Nanobody design against an archaeal DUF424 domain-containing protein

Target, the DUF424 domain-containing protein: MIAKIHEIDYRTILAVCDKEHLGKEFEEGEIFFKVSERFYKGKEVTKKELEELLQQADSINLFGNKCVEVALNQKLISEKNIILIKGIKHAQIYRV

Starting nanobody, numbered sequentially along the chain: EVQLVESGGGLVQAGGSLRLSCVASGIFPFMVEIAWYRQPPGNERDWVATIDDEGADYADSVKGRFTVSRDNAKNTLYLQMNSLEPEDTATYYCWDHFFTIWGQGTLVTVSS

The two are predicted to dock like this:
Amino acid sequence: MIAKIHEIDYRTILAVCDKEHLGKEFEEGEIFFKVSERFYKGKEVTKKELEELLQQADSINLFGNKCVEVALNQKLISEKNIILIKGIKHAQIYRV
Amino acid sequence: EVQLVESGGGLVQAGGSLRLSCVASGIFPFMVEIAWYRQPPGNERDWVATIDDEGADYADSVKGRFTVSRDNAKNTLYLQMNSLEPEDTATYYCWDHFFTIWGQGTLVTVSS
């Protein structure tokens, strides 16, 4: 899994994707999604490292079945927060 | 609810200039990475430009003619388009990578 940390205005935003999706584009109906390297390309992380980052970040964006399952198992999201793009799970966690 | 609204499109002669705006509304604390895309009539959406905290990047077809910038205080992304060509005719959209949302689009028509 790949994780990038964005720090803006004293807020931490975590962008996470499964490695195999990085740099790819997905189109389904009117939905278009790009797994942008500028947004997602950071450090390769283990499941344990991701679990720690998920607890620290103010907002989180996840693309991929593996990384979304980590957040789901930590109860940071529920199934209703997950959308599918070409059968791939995507979720956003926005904390105030 | 987060929304993006594009404006500034219109009809312009070849060689002319336009400035597009994309305004983010709602509970939108910041812009991390925002892009401009365009959709020529009858074609797919093509990437135009991207801006984030580290800088900007451009499609080869617009390099040197288009400039992307932002005003974080206004939650506004700009696209300055110079030396417009008929091939630049398209509906222009902004895209926010965090919220994964499009704006409604603004039509640019470049006449020969």

All structures were computed, and each mutation's effect was inferred from the predicted interface rather than measured.

The first candidate combined F30W in CDR1 with F98Y in CDR3. F30 had rested on target I8, R11 and I13, while F98 lay against target I13, F39 and S59 to N61. The pair is best thought of as a large predicted downgrade to binding. No reliable complex emerged, perhaps because these sites could not accommodate larger, more polar rings.

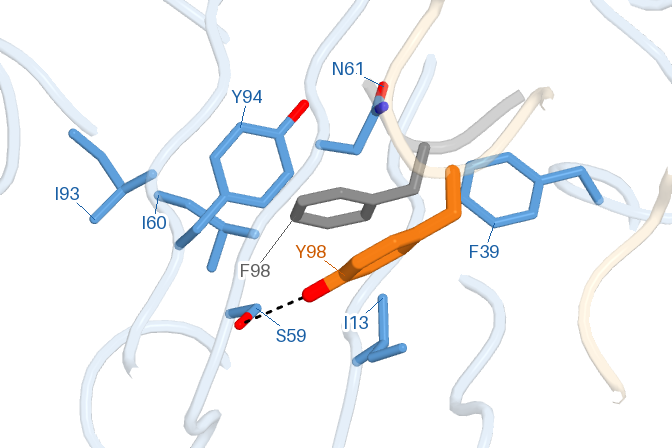
F98Y beside target I13, F39 and N61, with the old side chain gray, the new one orange and target residues blue. These views use one predicted model apiece and draw its polar contacts as dashes; the text goes by what most predictions agree on, which may be fewer bonds.

V32Y and D53F changed a CDR1 valine lying on target H6, I8, I13 and F39, and a CDR2 aspartate touching target I8. If both were made, binding would probably be severely compromised. The model found no convincing placement, possibly because two added rings crowded the same patch.

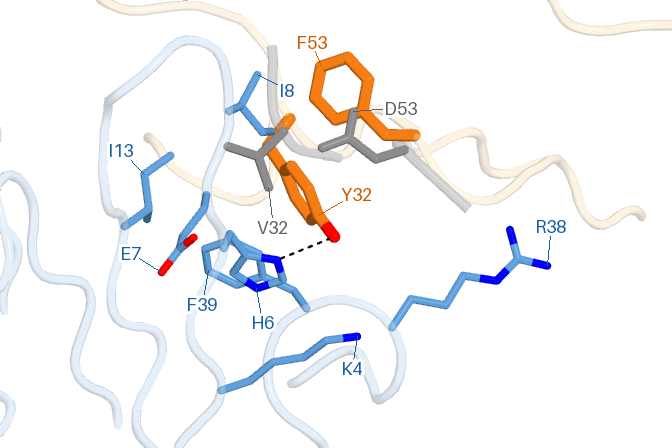
V32Y and D53F near target H6, I8, I13 and F39.

A56T and H97Q replaced an alanine grazing target R38 and a histidine against target S36 and F39. Introducing them increased predicted affinity, and this candidate became the parent sequence. T56 remained peripheral, but Q97 kept the F39 contact and hydrogen-bonded to the target's K34 backbone, a plausible source of the gain. Binder D53 also gained a hydrogen bond to target H6.

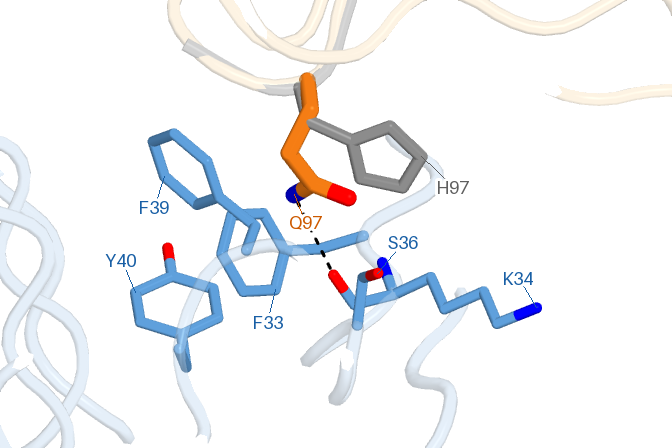
H97Q with target K34, S36 and F39.

P29R and F99P altered a proline near target Y94 and a phenylalanine that touched Y94 and bonded through its backbone to target Q92. The predicted annotation was strongly affinity-reducing. R29 gained a backbone bond to Y94, but the bonds from binder 99 to Q92 and binder F98 to target N61 disappeared. Proline lacks a backbone NH, which may have disrupted this pairing.

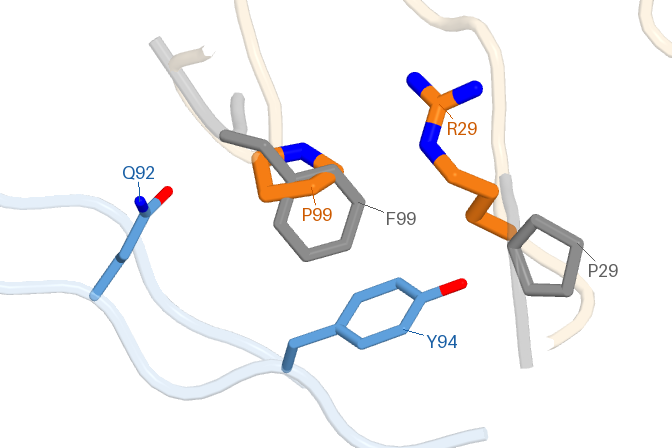
F99P and P29R beside target Q92 and Y94.

V32I, E33I and D52W came together. V32 had touched target H6, I13 and F39, E33 had hydrogen-bonded to target S36 and the F39 backbone, and D52 had formed a salt bridge with target R38. On this target they were a probable major impairment. I32 kept its contacts, but I33 and W52 offered only nonpolar contact where polar bonds had been. Binder D57 took up a salt bridge with R38, apparently without compensating.

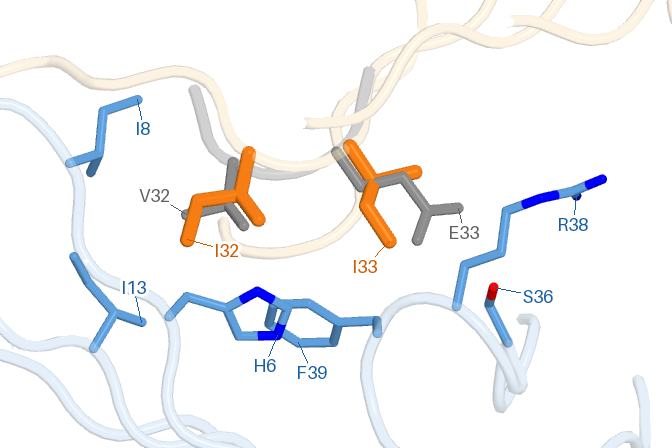
V32I and E33I among target H6, I13, S36, R38 and F39.

D53S, D57G and F98I replaced the hydrogen-bond partner of target H6, an aspartate skirting target R38, and the ring beside target I13, F39 and N61. They amounted to a large predicted downgrade. S53 and G57 made no lasting contact, and I98 touched only target Y94. Hydrogen bonds to target Q92 also vanished, suggesting that the ring had helped seat CDR3.

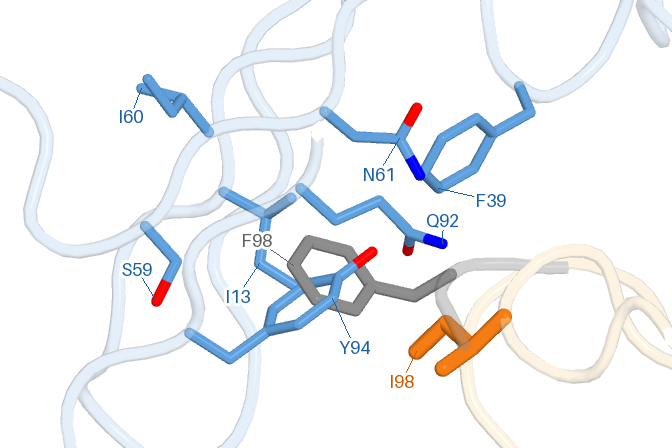
F98I with target I13, F39, N61, Q92 and Y94.

D57Y and F99V changed the same outlying aspartate and the phenylalanine at target Q92 and Y94. With both, binding would probably be compromised. Y57 leaned on target R38, while V99 lost both partners and only brushed target F32. Binder F98 also left target S59 and I60, so CDR3 may have been less well seated.

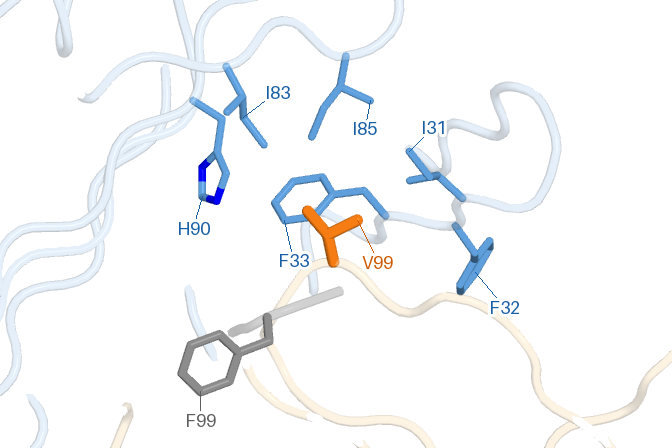
F99V near target I31, F32 and F33, with the old binder laid onto the new pose.

F30I and Q97A replaced a ring now on target I13 and Y94 and the glutamine bonded to the target's K34 backbone. Introducing them decreased predicted affinity. I30 settled against target I8, R11 and I13. A97 still touched target F39 but could not make the hydrogen bond, a likely cost.

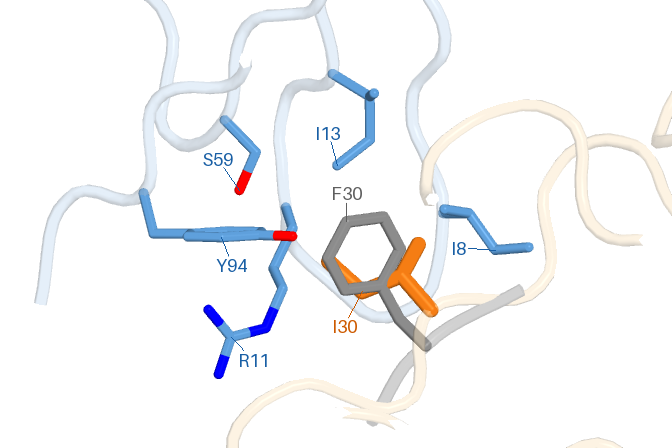
F30I among target I8, R11, I13 and Y94.

D53E and F99N altered the aspartate bonded to target H6 and the phenylalanine at target Q92 and Y94. The predicted annotation was affinity-enhancing, and both entered the parent sequence. The longer E53 kept the bond and also lay against target H6 and I8. N99 preserved the backbone bond to Q92 and added a hydrogen bond to Y94. Each seemed to add contact without sacrificing an existing bond.

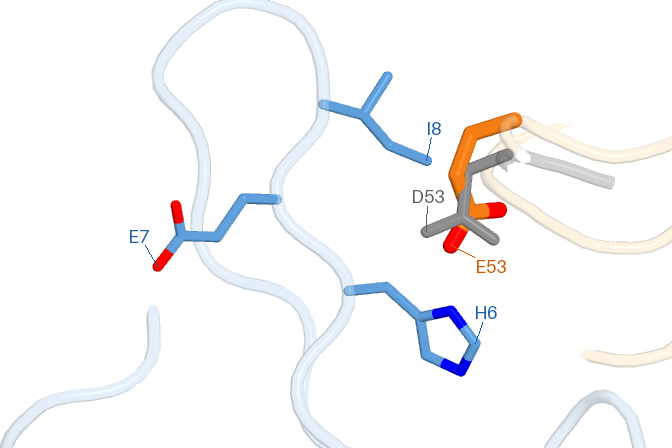
D53E beside target H6 and I8.

F28S and G55Y changed a CDR1 ring on target Y94 and a CDR2 glycine whose backbone bonded to target R38. They were a probable major impairment. S28 only skimmed the target, Y55 lost the bond, and binder E54 lost its salt bridge to target K4. Both the missing ring and a less flexible CDR2 could have contributed.

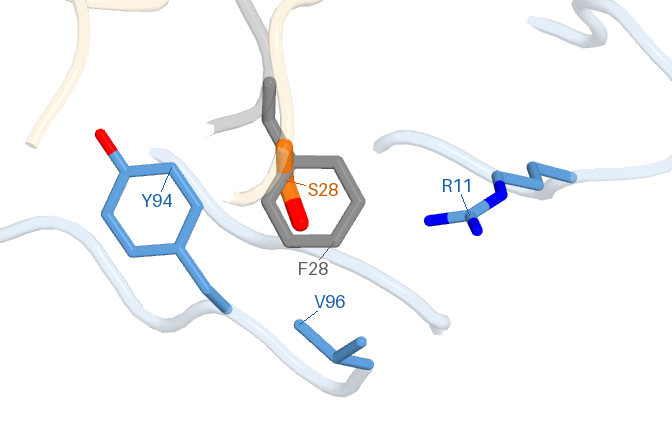
F28S near target R11, Y94 and V96.

F28L and F98R replaced the ring on target Y94 and the ring spanning target I13, F39, N61 and Q92. The pair counted as a large predicted downgrade, with no dependable binding arrangement. Burying arginine's charge beside nonpolar residues may have been costly.

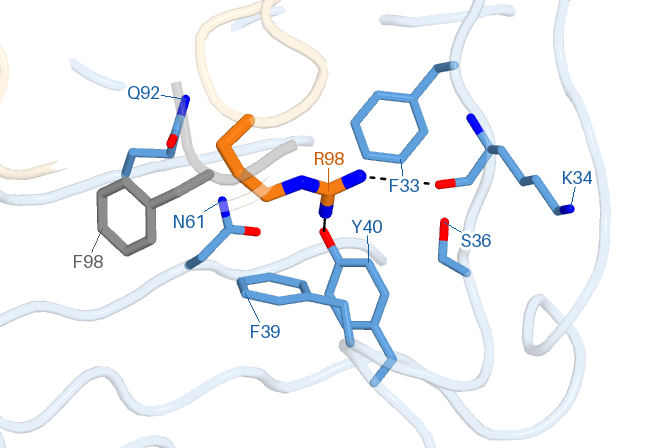
F98R with target F39, N61 and Q92.

M31L, E33Q and Q97Y changed a methionine on target I13, the glutamate bonded to target S36 and F39, and the glutamine bonded to target K34. If all were made, binding would probably be badly compromised. The complex could not be modelled reliably, although disturbing two neighboring polar anchors was a plausible cause.

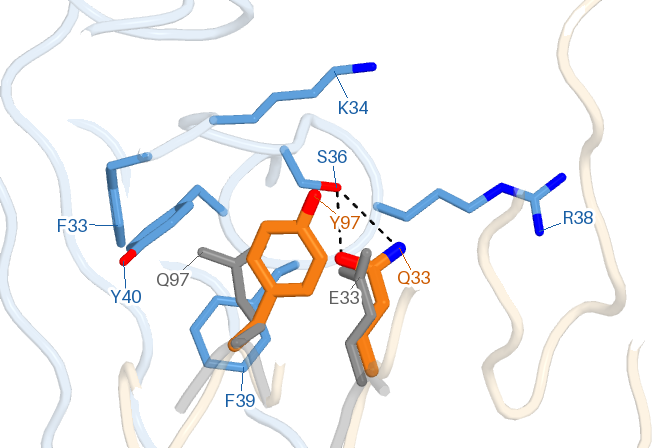
Q97Y and E33Q near target K34, S36, R38 and F39.

D52S, D57E and N99S altered the salt-bridge partner of target R38, an aspartate at that arginine's fringe, and the asparagine bonded to target Q92 and Y94. Introducing them sharply decreased predicted affinity. E57 took over the salt bridge, while S99 kept only the Q92 backbone bond. Binder E33 also lost target F39, so a bridge from 57 may have been a poor substitute.

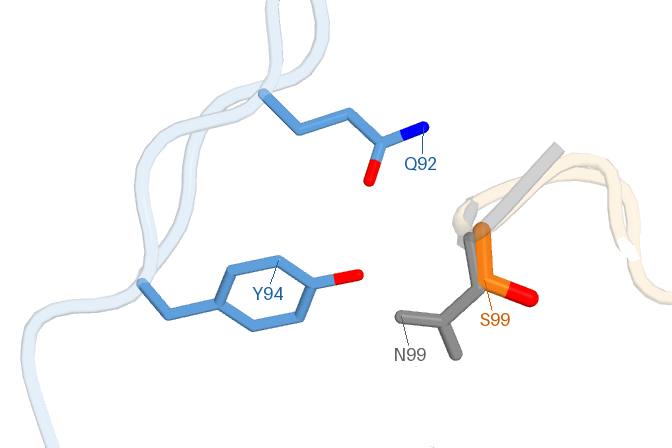
N99S beside target Q92 and Y94.

E54D and G55L changed adjacent CDR2 residues that had formed a salt bridge with target K4 and a backbone bond with target R38. The predicted annotation was strongly affinity-reducing. No trustworthy complex resulted. The shorter acid may have missed K4, or the loop may have needed glycine's flexibility.

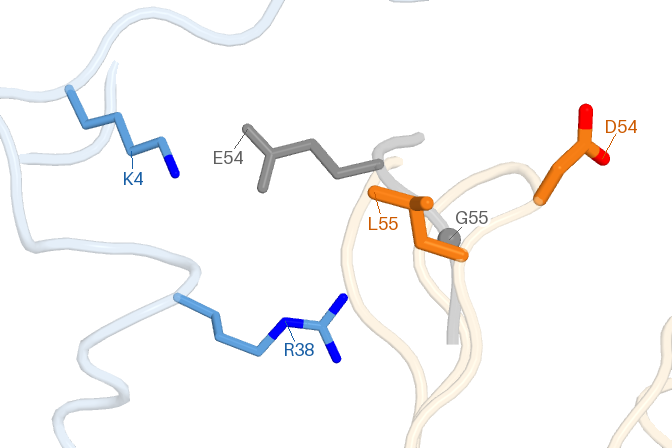
G55L and E54D with target K4 and R38.

P29V, F30I and I34M replaced three CDR1 residues that had no steady target contact in this parent sequence. They were a probable improvement and were carried forward. Only I30 reached the target, at I13 and Y94, while binder W95 and T100 gained contacts with target F32. CDR1 may have settled differently, but F30I had also appeared in a losing candidate and could not be credited alone.

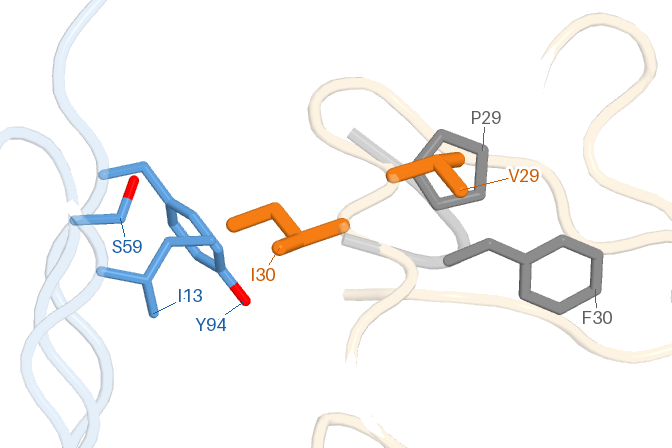
F30I and P29V near target I13, S59 and Y94.

F28Y and G55L changed the ring on target Y94 and V96 and the glycine, by then only grazing target R38. They represented a large predicted downgrade, with no convincing complex. G55 had little contact to lose, so loop shape or the added hydroxyl at 28 may have mattered.

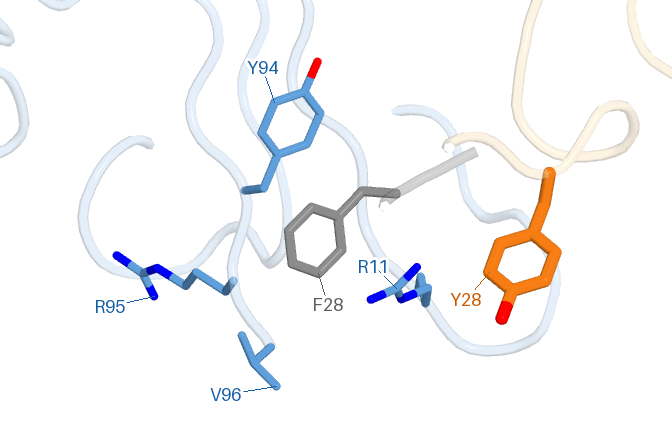
F28Y near target Y94 and V96, with the variant laid onto the earlier design's pose.

I30L and T50D altered the isoleucine on target I13 and Y94 and a CDR2 threonine against target R38. With both, binding would probably be greatly compromised. D50 formed a salt bridge with R38, but L30 made only glancing contacts, and binder W95 and T100 lost target F32. The lost packing apparently outweighed the new charge pair.

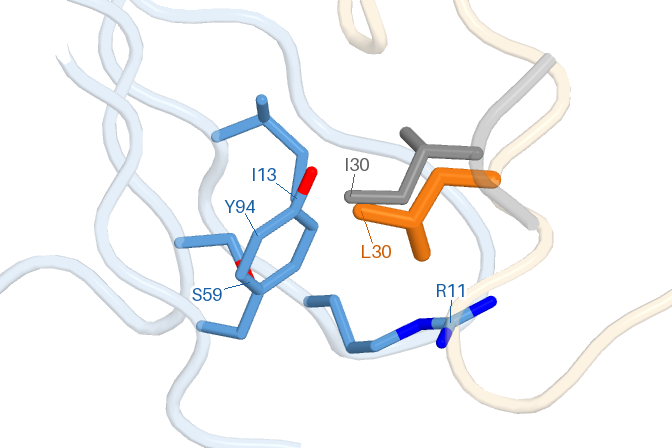
I30L among target R11, I13, S59 and Y94.

E33A and Q97Y replaced the glutamate bonded to target S36 and F39 and the glutamine bonded to target K34. Introducing them greatly decreased predicted affinity. A33 hardly reached F39, Y97 lay against S36 and F39, and the nanobody shifted position, probably because those hydrogen bonds were gone.

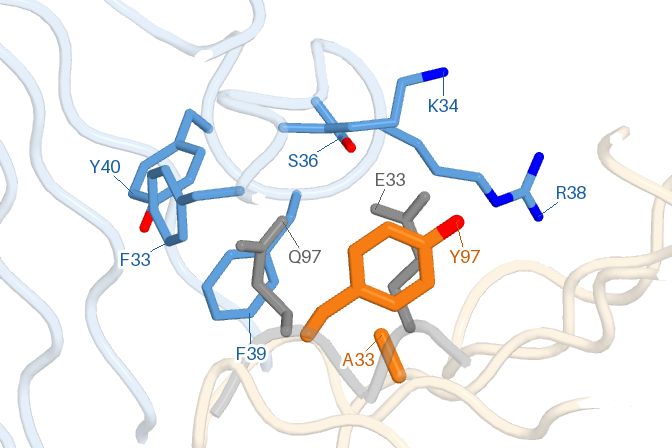
Q97Y and E33A near target K34, S36 and F39.

The best design carried P29V, F30I, I34M, D53E, A56T, H97Q and F99N. Its interface was confidently modelled, and its predicted binding was far better than at the start.

Final sequence: EVQLVESGGGLVQAGGSLRLSCVASGIFVIMVEMAWYRQPPGNERDWVATIDEEGTDYADSVKGRFTVSRDNAKNTLYLQMNSLEPEDTATYYCWDQFNTIWGQGTLVTVSS

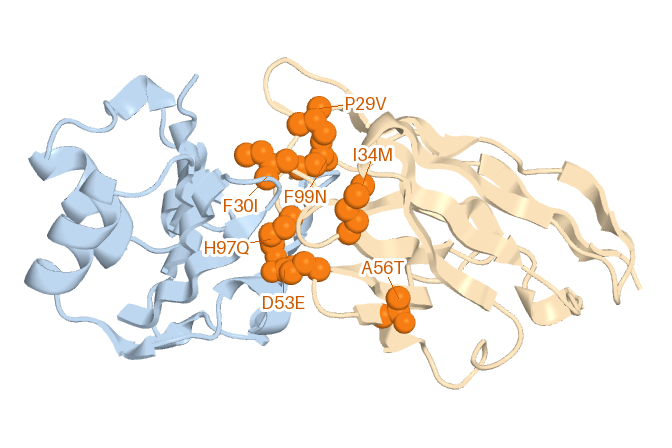
The final complex, target pale blue and binder pale orange, with side chains that differ from the start as orange spheres.

No mutation was tested alone, so these preferences are inferences. The predictions favored binder F98 against target F39, N61 and Q92, with F28 and I30 at target Y94 and a compact V32 by target H6 and I8. Binder Y37, W95 and W102 covered target F32, though none was varied. The favored polar anchors were binder E33 for target S36 and the F39 backbone, Q97 for the K34 backbone, D52 for R38 and E53 for H6. Asparagine suited binder position 99, although it was not a main contact in the final model.

The predictions argued against replacing binder F28, E33, G55 or F98, putting aromatic bulk at 32, or trading polar anchors for nonpolar contact. New salt bridges to target R38 never rescued a candidate that had lost established contacts.